Mutating a nanobody against an RsuA/RluA-like pseudouridine synthase domain

The target is a pseudouridine synthase RsuA/RluA-like domain-containing protein from Saprospirales.

Target sequence: MLQIHIIKETKDWMVISKPAGIQVERNPFGPSVESLVYAHLEAERRNPYVGIVHRLDRVTTGVVLVAKHRSVLRKLNRQFVEKDVRKTYLAAVSQPPPSEQGTLHHWLEKDRAAKRAIVHKEPIGKARECLLNYKVLTTTSDNRTLLELEPLTGRYHQIRAQLAFEGCPVAGDVHYGAAQPYQDHHIMLHAWKLEFFDERKKDRRLVEAPLPEWAEALK

Starting nanobody, the first reference (both chains are numbered sequentially): QVQLVESGGGLVQPGGSLRLSCAASGFTFSPDLMAWFRQAPGKEREGVSWLRVKSGRTTYVDSVKDRFTISRHNANNTVYLQMNMLKPEDTAIYYCAAFVNPGGGGPDNPKIYWGQGTQVTVSS

The two are predicted to dock like this:
């Protein structure tokens, strides 16, 4: 049985470290963050509430915040809508972007048939504006590069698609043009940090997932 | 309807200071995030600083940290960028941006409004 990795749990919410290969919401085909959290909470009370606040791609690892009550879900959801949450990701790419830091500014639309995001350099049709701040943390002599990323928007596959469009797809992300896979349903993209406001404590919380091995190796 | 109007740009010597203003009007919903971006000649537009309106929390890119300060005047929806210790590499058109999430929309569906930009030139 796949075990859930709990980073922090309070009366109102919990943050888990999502493994690669599962999605956040329930599905008929296997475990999810939602189903694993439900099973965890069911050990202590009947019919527990599990509120999904936000999602990561199946192939992405890292922090996922979950509400334990409906009223908490509403409050957390409002913070995400109001941009009062800070999300920090790590990604490995096979070569550095042109600048040590910057903002990728594109227009993105979802291609449902191909199950991928299509990125444009200019406004077009129904494509939606997307912004991704990045900073190079390290670059090895063979050009393997660790990026710190802060998305200011949360479009479908945004980080993966924007980096690929700029010529530096996430390592292992063959769906977006990486040369080699990494692991089954696993790319080198990690939701590293999440900062949000804890209404009960009237204080901001910073929760951090453990670094994956590929990120440790790129130090 | 929605308007962001930047002002306060100009020519300044290295080491000097400027204060940029961004007056925002015409919003049906209050902005959730207000930001300054800049675009240097021949370069892509990049983020400089952003302010989360509800919490008041601010973020800066490393190259301007401790030199620039973003702030907001709640009563008139004006955002400022105080720029101190200016360097030639700060030369750019500076743009104000507002991120607005209409009521009932999901957290990942903001509309982004941009100002026309104001030129900052730091002569070497």
């Amino acid at each position: 049985m796949l075990q859930i990795h709990i980073i922090k749990e309070t009366k109102d919410w919990m943050v888990i470290s999502k493994p690669a290969g599962i999605q956040v919401e329930r599905n008929p085909f296997g475990p999810s963050v939602e189903s694993l959290v439900y099973a965890h909470l069911e050990a202590e009370r009947r019919n527990p509430y599990v509120g999904i606040v936000h999602r990561l791609d199946r192939v992405t690892t890292g922090v996922v915040l979950v509400a334990k009550h409906r009223s908490v879900l509403r409050k957390l959801n409002r913070q995400f809508v109001e941009k009062d949450v800070r999300k920090t990701y790590l990604a490995a790419v096979s070569q550095p972007p042109p600048s040590e830091q910057g903002t990728l500014h594109h227009w993105l639309e979802k291609d449902r048939a191909a199950k991928r995001a299509i990125v444009h350099k200019e406004p077009i049709g129904k494509a939606r504006e997307c912004l991704l701040n990045y900073k190079v943390l390290t670059t090895t002599s063979d050009n393997r590069t660790l990026l710190e990323l802060e998305p200011l928007t949360g479009r479908y596959h945004q980080i993966r698609a924007q980096l690929a469009f700029e010529g530096c797809p996430v390592a292992g992300d063959v769906h977006y043009g990486a040369a080699q896979p990494y692991q089954d349903h696993h790319i080198m993209l990690h939701a590293w940090k999440l900062e949000f406001f804890d209404e009960r404590k009237k204080d901001r919380r910073l929760v951090e997932a453990p670094l994956p091995e590929w990120a440790e190796a790129l130090k | 309807q929605v308007q962001l109007v930047e002002s306060g740009g100009g020519l300044v010597q290295p080491g000097g200071s400027l204060r940029l203003s961004c007056a925002a009007s015409g919003f049906t919903f209050s902005p959730d995030l207000m930001a300054w971006f800049r675009q240097a000649p021949g370069k892509e537009r990049e983020g400089v600083s952003w302010l989360r309106v509800k919490s008041g929390r601010t973020t800066y890119v490393d190259s301007v940290k401790d030199r620039f300060t973003i702030s907001r005047h709640n009563a008139n929806n004006t955002v400022y960028l105080q720029m101190n210790m200016l360097k030639p590499e700060d030369t750019a058109i500076y743009y104000c941006a507002a991120f607005v999430n209409p009521g009932g929309g999901g957290p990942d569906n903001p509309k982004i409004y941009w100002g026309q930009g104001t030129q900052v030139t730091v002569s070497s």

Every structure and every binding effect described here is computed, not measured, and should be read as a prediction.

1. What happens with phenylalanine in place of Asp108? This nanobody residue sits in CDR3, where it lies against the target's Gly154 and its backbone hydrogen-bonds to the target's Arg155. The mutation swaps a small, charged side chain for a large aromatic one. Prediction: the variant is predicted to bind much more weakly, so the starting design remains the reference. The model no longer settles on a reliable arrangement of the two proteins, which leaves no new contacts to read. A likely reason is that a bulky, greasy ring suits this spot beside an arginine poorly.

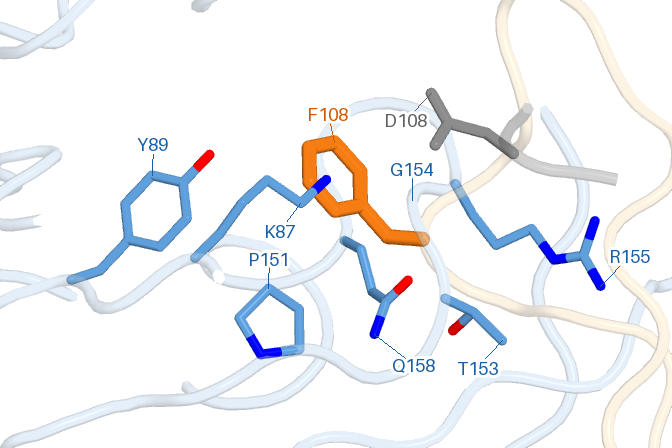
Phenylalanine in place of Asp108 (old side chain gray, new one orange, target residues blue), laid onto the earlier design's pose near target residues Gly154 and Arg155. Only one of the repeated predictions is pictured each time, with dashes for its possible hydrogen bonds; some don't hold up in repeat predictions, and the text doesn't count them.

2. Can CDR3 position 112 take a smaller, more polar side chain? The mutation is threonine in place of Ile112, whose side chain rests against Glu129 and Leu131 on a strand of the target. Prediction: computed binding goes down sharply, and the reference is unchanged. Again the model gives no dependable placement, so the threonine's own contacts can't be described. Threonine is smaller and less hydrophobic than isoleucine, and probably makes a poorer partner for the target's Leu131.

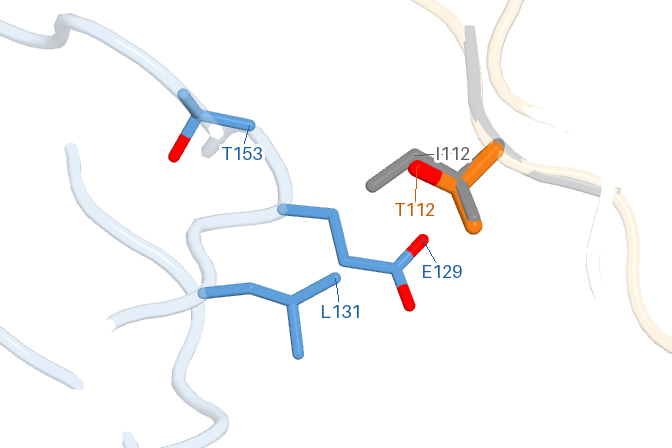
Threonine in place of Ile112, laid onto the earlier design's pose, with target residues Glu129, Leu131 and Thr153.

3. How does CDR1 respond to histidine in place of Asp32? In the reference, this aspartate touches the target's Glu82 and Lys83. Prediction: computed binding stays about level, so the mutation is not carried forward. His32 still touches Glu82 but loses Lys83, and elsewhere the salt bridge between the nanobody's Glu44 and the target's Lys121 disappears. Neither loss seems to cost much in the prediction, and the contacts don't show what makes up for them.

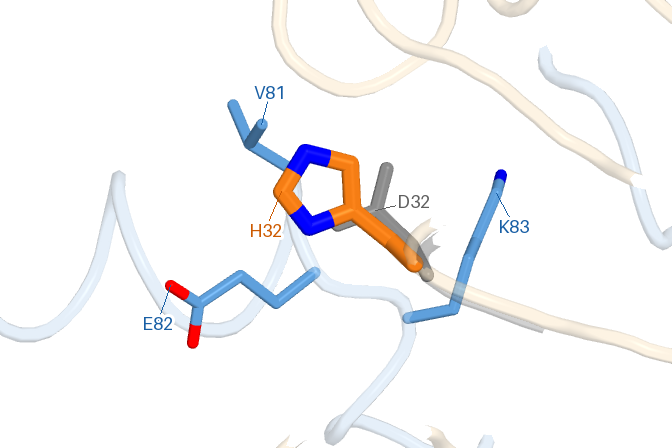
Histidine in place of Asp32, with target residues Val81, Glu82 and Lys83.

4. What if position 32 keeps its negative charge but gets a longer side chain? Here the mutation is glutamate in place of Asp32, the residue that touches the target's Glu82 and Lys83. Prediction: this variant is predicted to bind more weakly, and Asp32 stays. Glu32 keeps both neighbors. The nanobody's Glu46 gains contact with the target's Gly102, while the Glu44 salt bridge to Lys121 is lost, as it was with histidine. The contacts therefore don't explain the drop; they show only that keeping the charge is not enough.

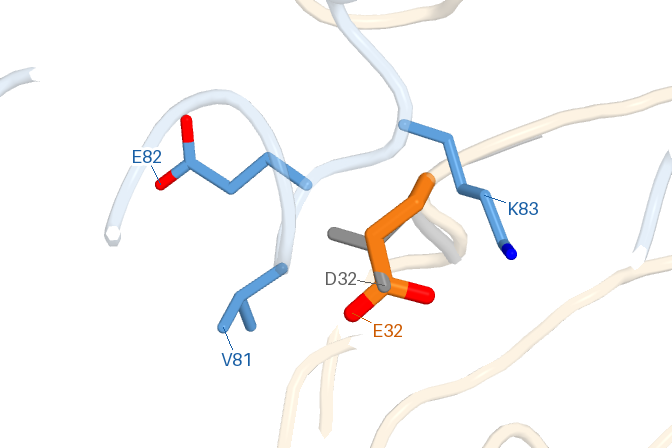
Glutamate in place of Asp32, with target residues Val81, Glu82 and Lys83.

5. Does a greasy side chain help at the tip of CDR3? The mutation is leucine in place of Gly106, which comes only marginally near the target's Val81. Prediction: no real change in computed binding, and the glycine is kept. Leu106 finds no lasting contact with the target. Around it, the nanobody's Arg45 and Glu46 gain hydrogen bonds to Thr103 and Gln101, while Glu44 loses its salt bridge to Lys121 and Pro107 loses touch with Phe80. A hydrophobic side chain with nothing to rest against probably has little to offer.

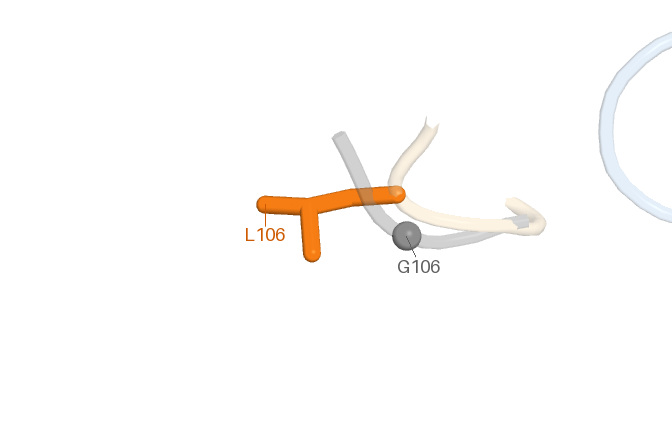
Leucine in place of Gly106; no target residue is close enough to be drawn.

6. What does tyrosine in place of Pro107 do? This CDR3 proline touches Phe80 and Val81 on a helix of the target. Prediction: computed binding goes up by a large margin, and the variant becomes the new reference, carrying Tyr107 forward. Oddly, Tyr107 itself only grazes Val81. The gains lie nearby: the nanobody's Asp108 now reaches Phe80 and Val81, and its Arg57 forms a salt bridge with the target's Asp84. Contacts from Asp32 to Lys83, Glu44 to Lys121 and Trp50 to Asn133 are lost. Perhaps removing the rigid proline lets the loop settle better, but the contacts don't prove it.

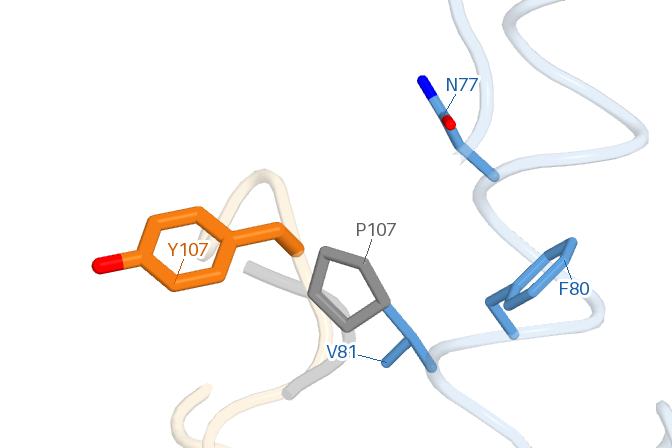
Tyrosine in place of Pro107, with target residues Asn77, Phe80 and Val81.

7. With Tyr107 in place, can position 32 do without its charge? The mutation is serine in place of Asp32, which in this reference touches the target's Val81 and Glu82. Prediction: the variant is predicted to bind more weakly, so Asp32 stays. Ser32 touches Glu82 and Lys83, and the nanobody's Arg52 gains a salt bridge to Glu150 and Trp50 regains Asn133. Against that, Arg57 loses its salt bridge to Asp84, and Asp108 loses Phe80 and Val81. Those losses may outweigh the gains, though why a change at position 32 brings them is unclear.

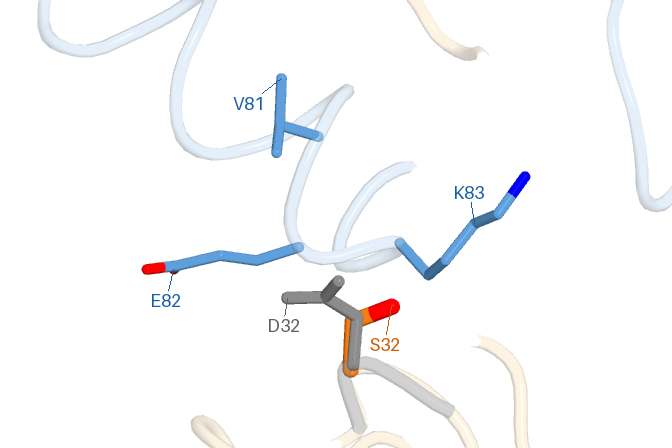
Serine in place of Asp32, with target residues Val81, Glu82 and Lys83.

8. Will CDR1 position 33 accept a positive charge? The mutation is lysine in place of Leu33, a hydrophobic residue that lies against the target's Lys83. Prediction: computed binding falls steeply, and Leu33 is kept. The modeled complex loses its defined arrangement, so there are no trustworthy contacts for Lys33. The likeliest reason is the loss of a compact hydrophobic side chain from a place that suits one, and like charge facing Lys83 may add to the trouble.

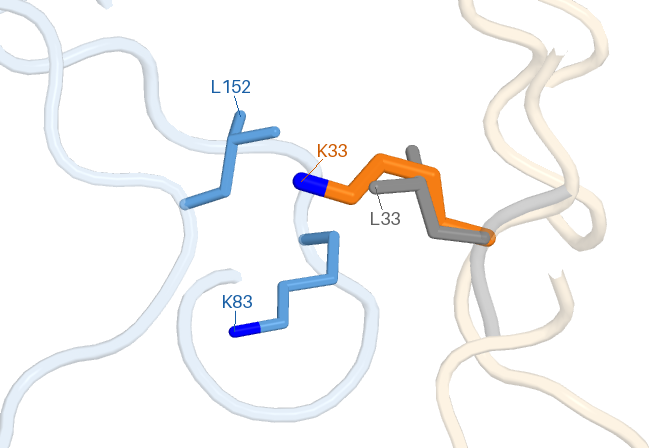
Lysine in place of Leu33, laid onto the earlier design's pose, with target residues Lys83 and Leu152.

9. How much does the tyrosine ring at position 107 matter? The mutation is serine in place of Tyr107, which only grazes the target's Val81. Prediction: computed binding is essentially unchanged, and Tyr107 remains in the reference. Ser107 makes the same marginal contact, while the nanobody's Arg52 gains a salt bridge to Glu150 and Arg57 loses the one to Asp84. Since a small residue does about as well, the ring was probably not the source of the earlier gain, which fits the idea that losing the proline mattered more.

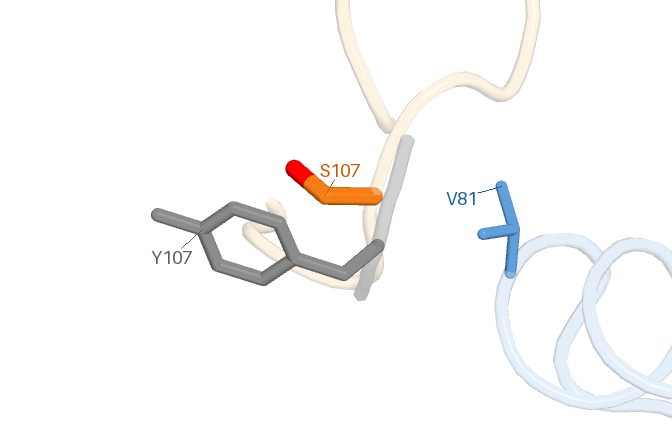
Serine in place of Tyr107, with target residue Val81.

10. Is any positive side chain good enough at CDR2 position 52? The mutation is lysine in place of Arg52, whose side chain hydrogen-bonds to the backbone of the target's Lys83 and lies along Lys83 and Asp84. Prediction: this variant is predicted to bind far more weakly, and the arginine stays. Lys52 still touches Lys83 but loses the hydrogen bond and Asp84. The nanobody's Glu44 regains Lys121 and Trp50 regains Asn133, while Arg57 loses its salt bridge to Asp84. Arginine can make more hydrogen bonds than lysine, which is probably why charge alone doesn't replace it.

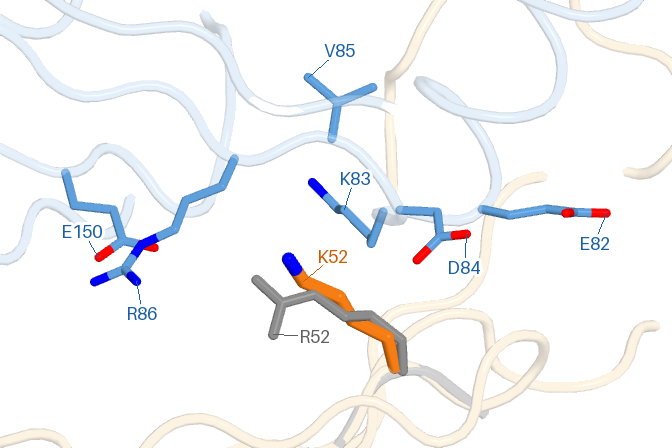
Lysine in place of Arg52, with target residues Glu82, Lys83, Asp84, Val85, Arg86 and Glu150.

11. What does a negative charge do at CDR3 position 110? The mutation is aspartate in place of Pro110, whose backbone hydrogen-bonds to the target's Arg128 and Arg155. Prediction: computed binding goes up, and the reference now carries Asp110 alongside Tyr107. The backbone hydrogen bonds remain, and the new side chain forms salt bridges with Lys83 and Arg155. Tyr107 now reaches His54, Phe80 and Val81, while Asn101 loses a hydrogen bond to Val81 and Asp108 loses Phe80 and Val81. An acid between two basic target residues is a natural match, and likely drives much of the gain.

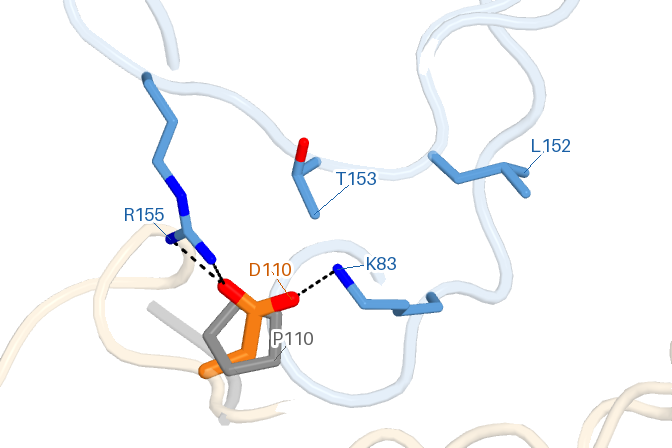
Aspartate in place of Pro110, with target residues Lys83, Leu152, Thr153 and Arg155.

12. Could a hydrophobic side chain do as well there? The mutation is valine in place of Asp110, which holds salt bridges to the target's Lys83 and Arg155 and backbone hydrogen bonds to Arg128 and Arg155. Prediction: the variant is predicted to bind more weakly, so Asp110 is kept. Val110 touches Lys83 and Thr153 and keeps only the backbone bond to Arg155. Trp50 also loses Leu152, and Tyr107 loses His54 and Val81. Valine cannot form salt bridges, which probably explains at least part of the drop.

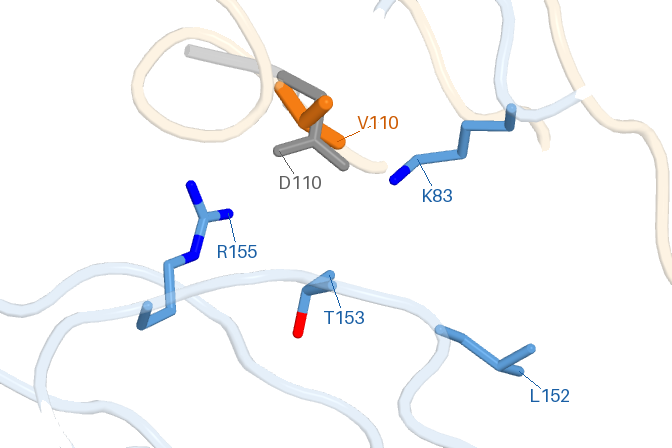
Valine in place of Asp110, with target residues Lys83, Leu152, Thr153 and Arg155.

13. If lysine is one test of position 33, what about the opposite charge? The mutation is aspartate in place of Leu33, which lies against the target's Lys83. Prediction: computed binding drops severely, and Leu33 stays. No reliable arrangement emerges here either. An acid facing Lys83 might look favorable, yet both charges fare badly at this position, so the more likely need is for a hydrophobic side chain.

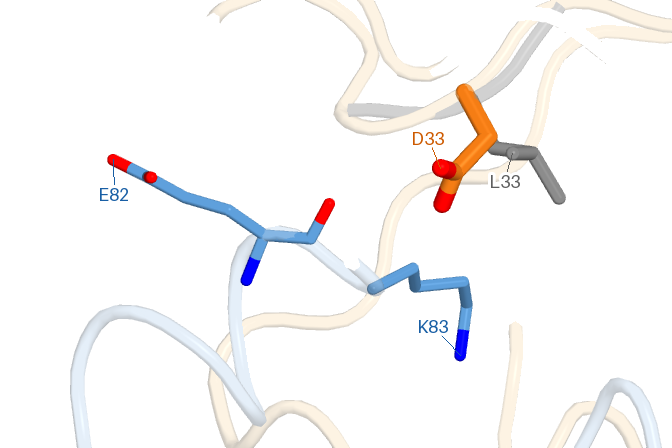
Aspartate in place of Leu33, laid onto the earlier design's pose, with target residues Glu82 and Lys83.

14. Does position 110 need the charge, or only the shape? The mutation is asparagine in place of Asp110, similar in size but neutral, where the aspartate has its salt bridges to the target's Lys83 and Arg155. Prediction: computed binding goes down, and Asp110 is retained. Asn110 still touches Lys83 and hydrogen-bonds to Arg155 through both backbone and side chain. Trp50 even gains a hydrogen bond to Glu150 and Asp32 regains Lys83, though Arg52 no longer touches Lys83. With so much preserved, the missing charge is the likeliest cause.

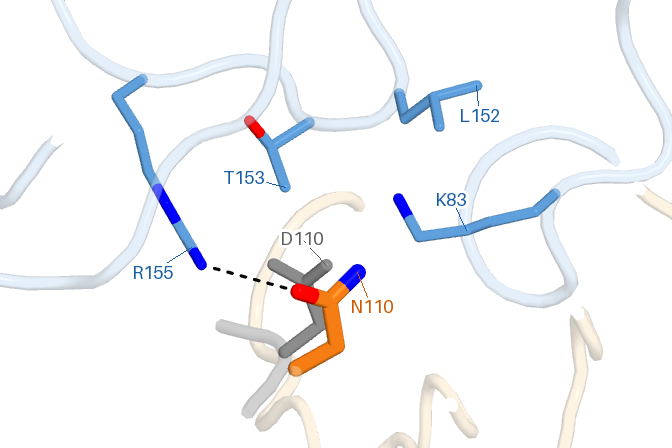
Asparagine in place of Asp110, with target residues Lys83, Leu152, Thr153 and Arg155.

15. What does an acid do at position 107? The mutation is glutamate in place of Tyr107, which now touches the target's His54, Phe80 and Val81. Prediction: the variant is predicted to bind more tightly, and Glu107 enters the reference. It gives up His54 and Val81, keeps Phe80 and forms a salt bridge with Lys87. Trp50 gains contact and a hydrogen bond with Glu150, and Arg52 gains a hydrogen bond to the backbone of Val85 while losing its contact with Lys83. The new charge pairing with Lys87 probably helps, though the changes in CDR2 may contribute.

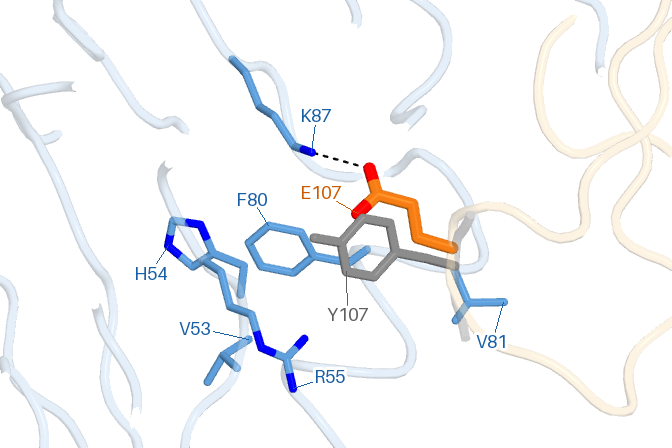
Glutamate in place of Tyr107, with target residues Val53, His54, Arg55, Phe80, Val81 and Lys87.

The best design overall is this last variant, which differs from the starting nanobody by glutamate in place of Pro107 and aspartate in place of Pro110. It is predicted to bind far more tightly than the start.

Final nanobody: QVQLVESGGGLVQPGGSLRLSCAASGFTFSPDLMAWFRQAPGKEREGVSWLRVKSGRTTYVDSVKDRFTISRHNANNTVYLQMNMLKPEDTAIYYCAAFVNPGGGGEDNDKIYWGQGTQVTVSS

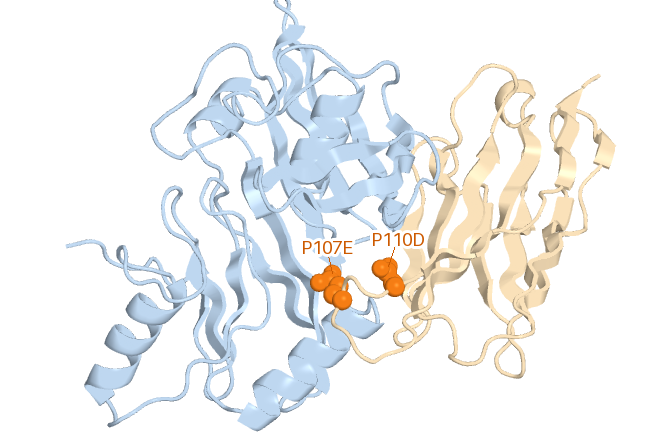
The whole final complex, with the target pale blue, the nanobody pale orange and the side chains that differ from the start shown as orange spheres.

What this target wants from a binder

The predictions favor acids in CDR3 facing the target's basic patch. Position 110 makes the clearest case: aspartate, paired with Lys83 and Arg155, is favored over proline, valine and even the similarly sized asparagine. At position 107, proline is the one to avoid. Tyrosine and serine come out about even, and glutamate, within reach of Lys87, does better still, although that last comparison was made with Asp110 already present.

Hydrophobic side chains matter where they have a surface to meet. Leu33 beside Lys83 and Ile112 against Leu131 are best left alone, since polar or charged replacements are predicted to be very costly. Leucine at position 106, with nothing to touch, adds nothing. In CDR2, Arg52 should stay arginine, because lysine keeps the charge but not the predicted binding. Asp108 should not become a large aromatic; smaller changes there are untested.

Position 32 is less clear. Aspartate is the safe choice, with glutamate and serine weaker and histidine about equal in the starting design, but the contacts don't say why. The salt bridge from Glu44 to Lys121 comes and goes without tracking the predicted outcome, so it looks like a poor guide. Other modeled contacts, such as Phe37 and Phe99 against Leu131, Arg57 with Glu195 and Asp62 with Lys135, appear in the final interface but were never mutated, so their importance remains open.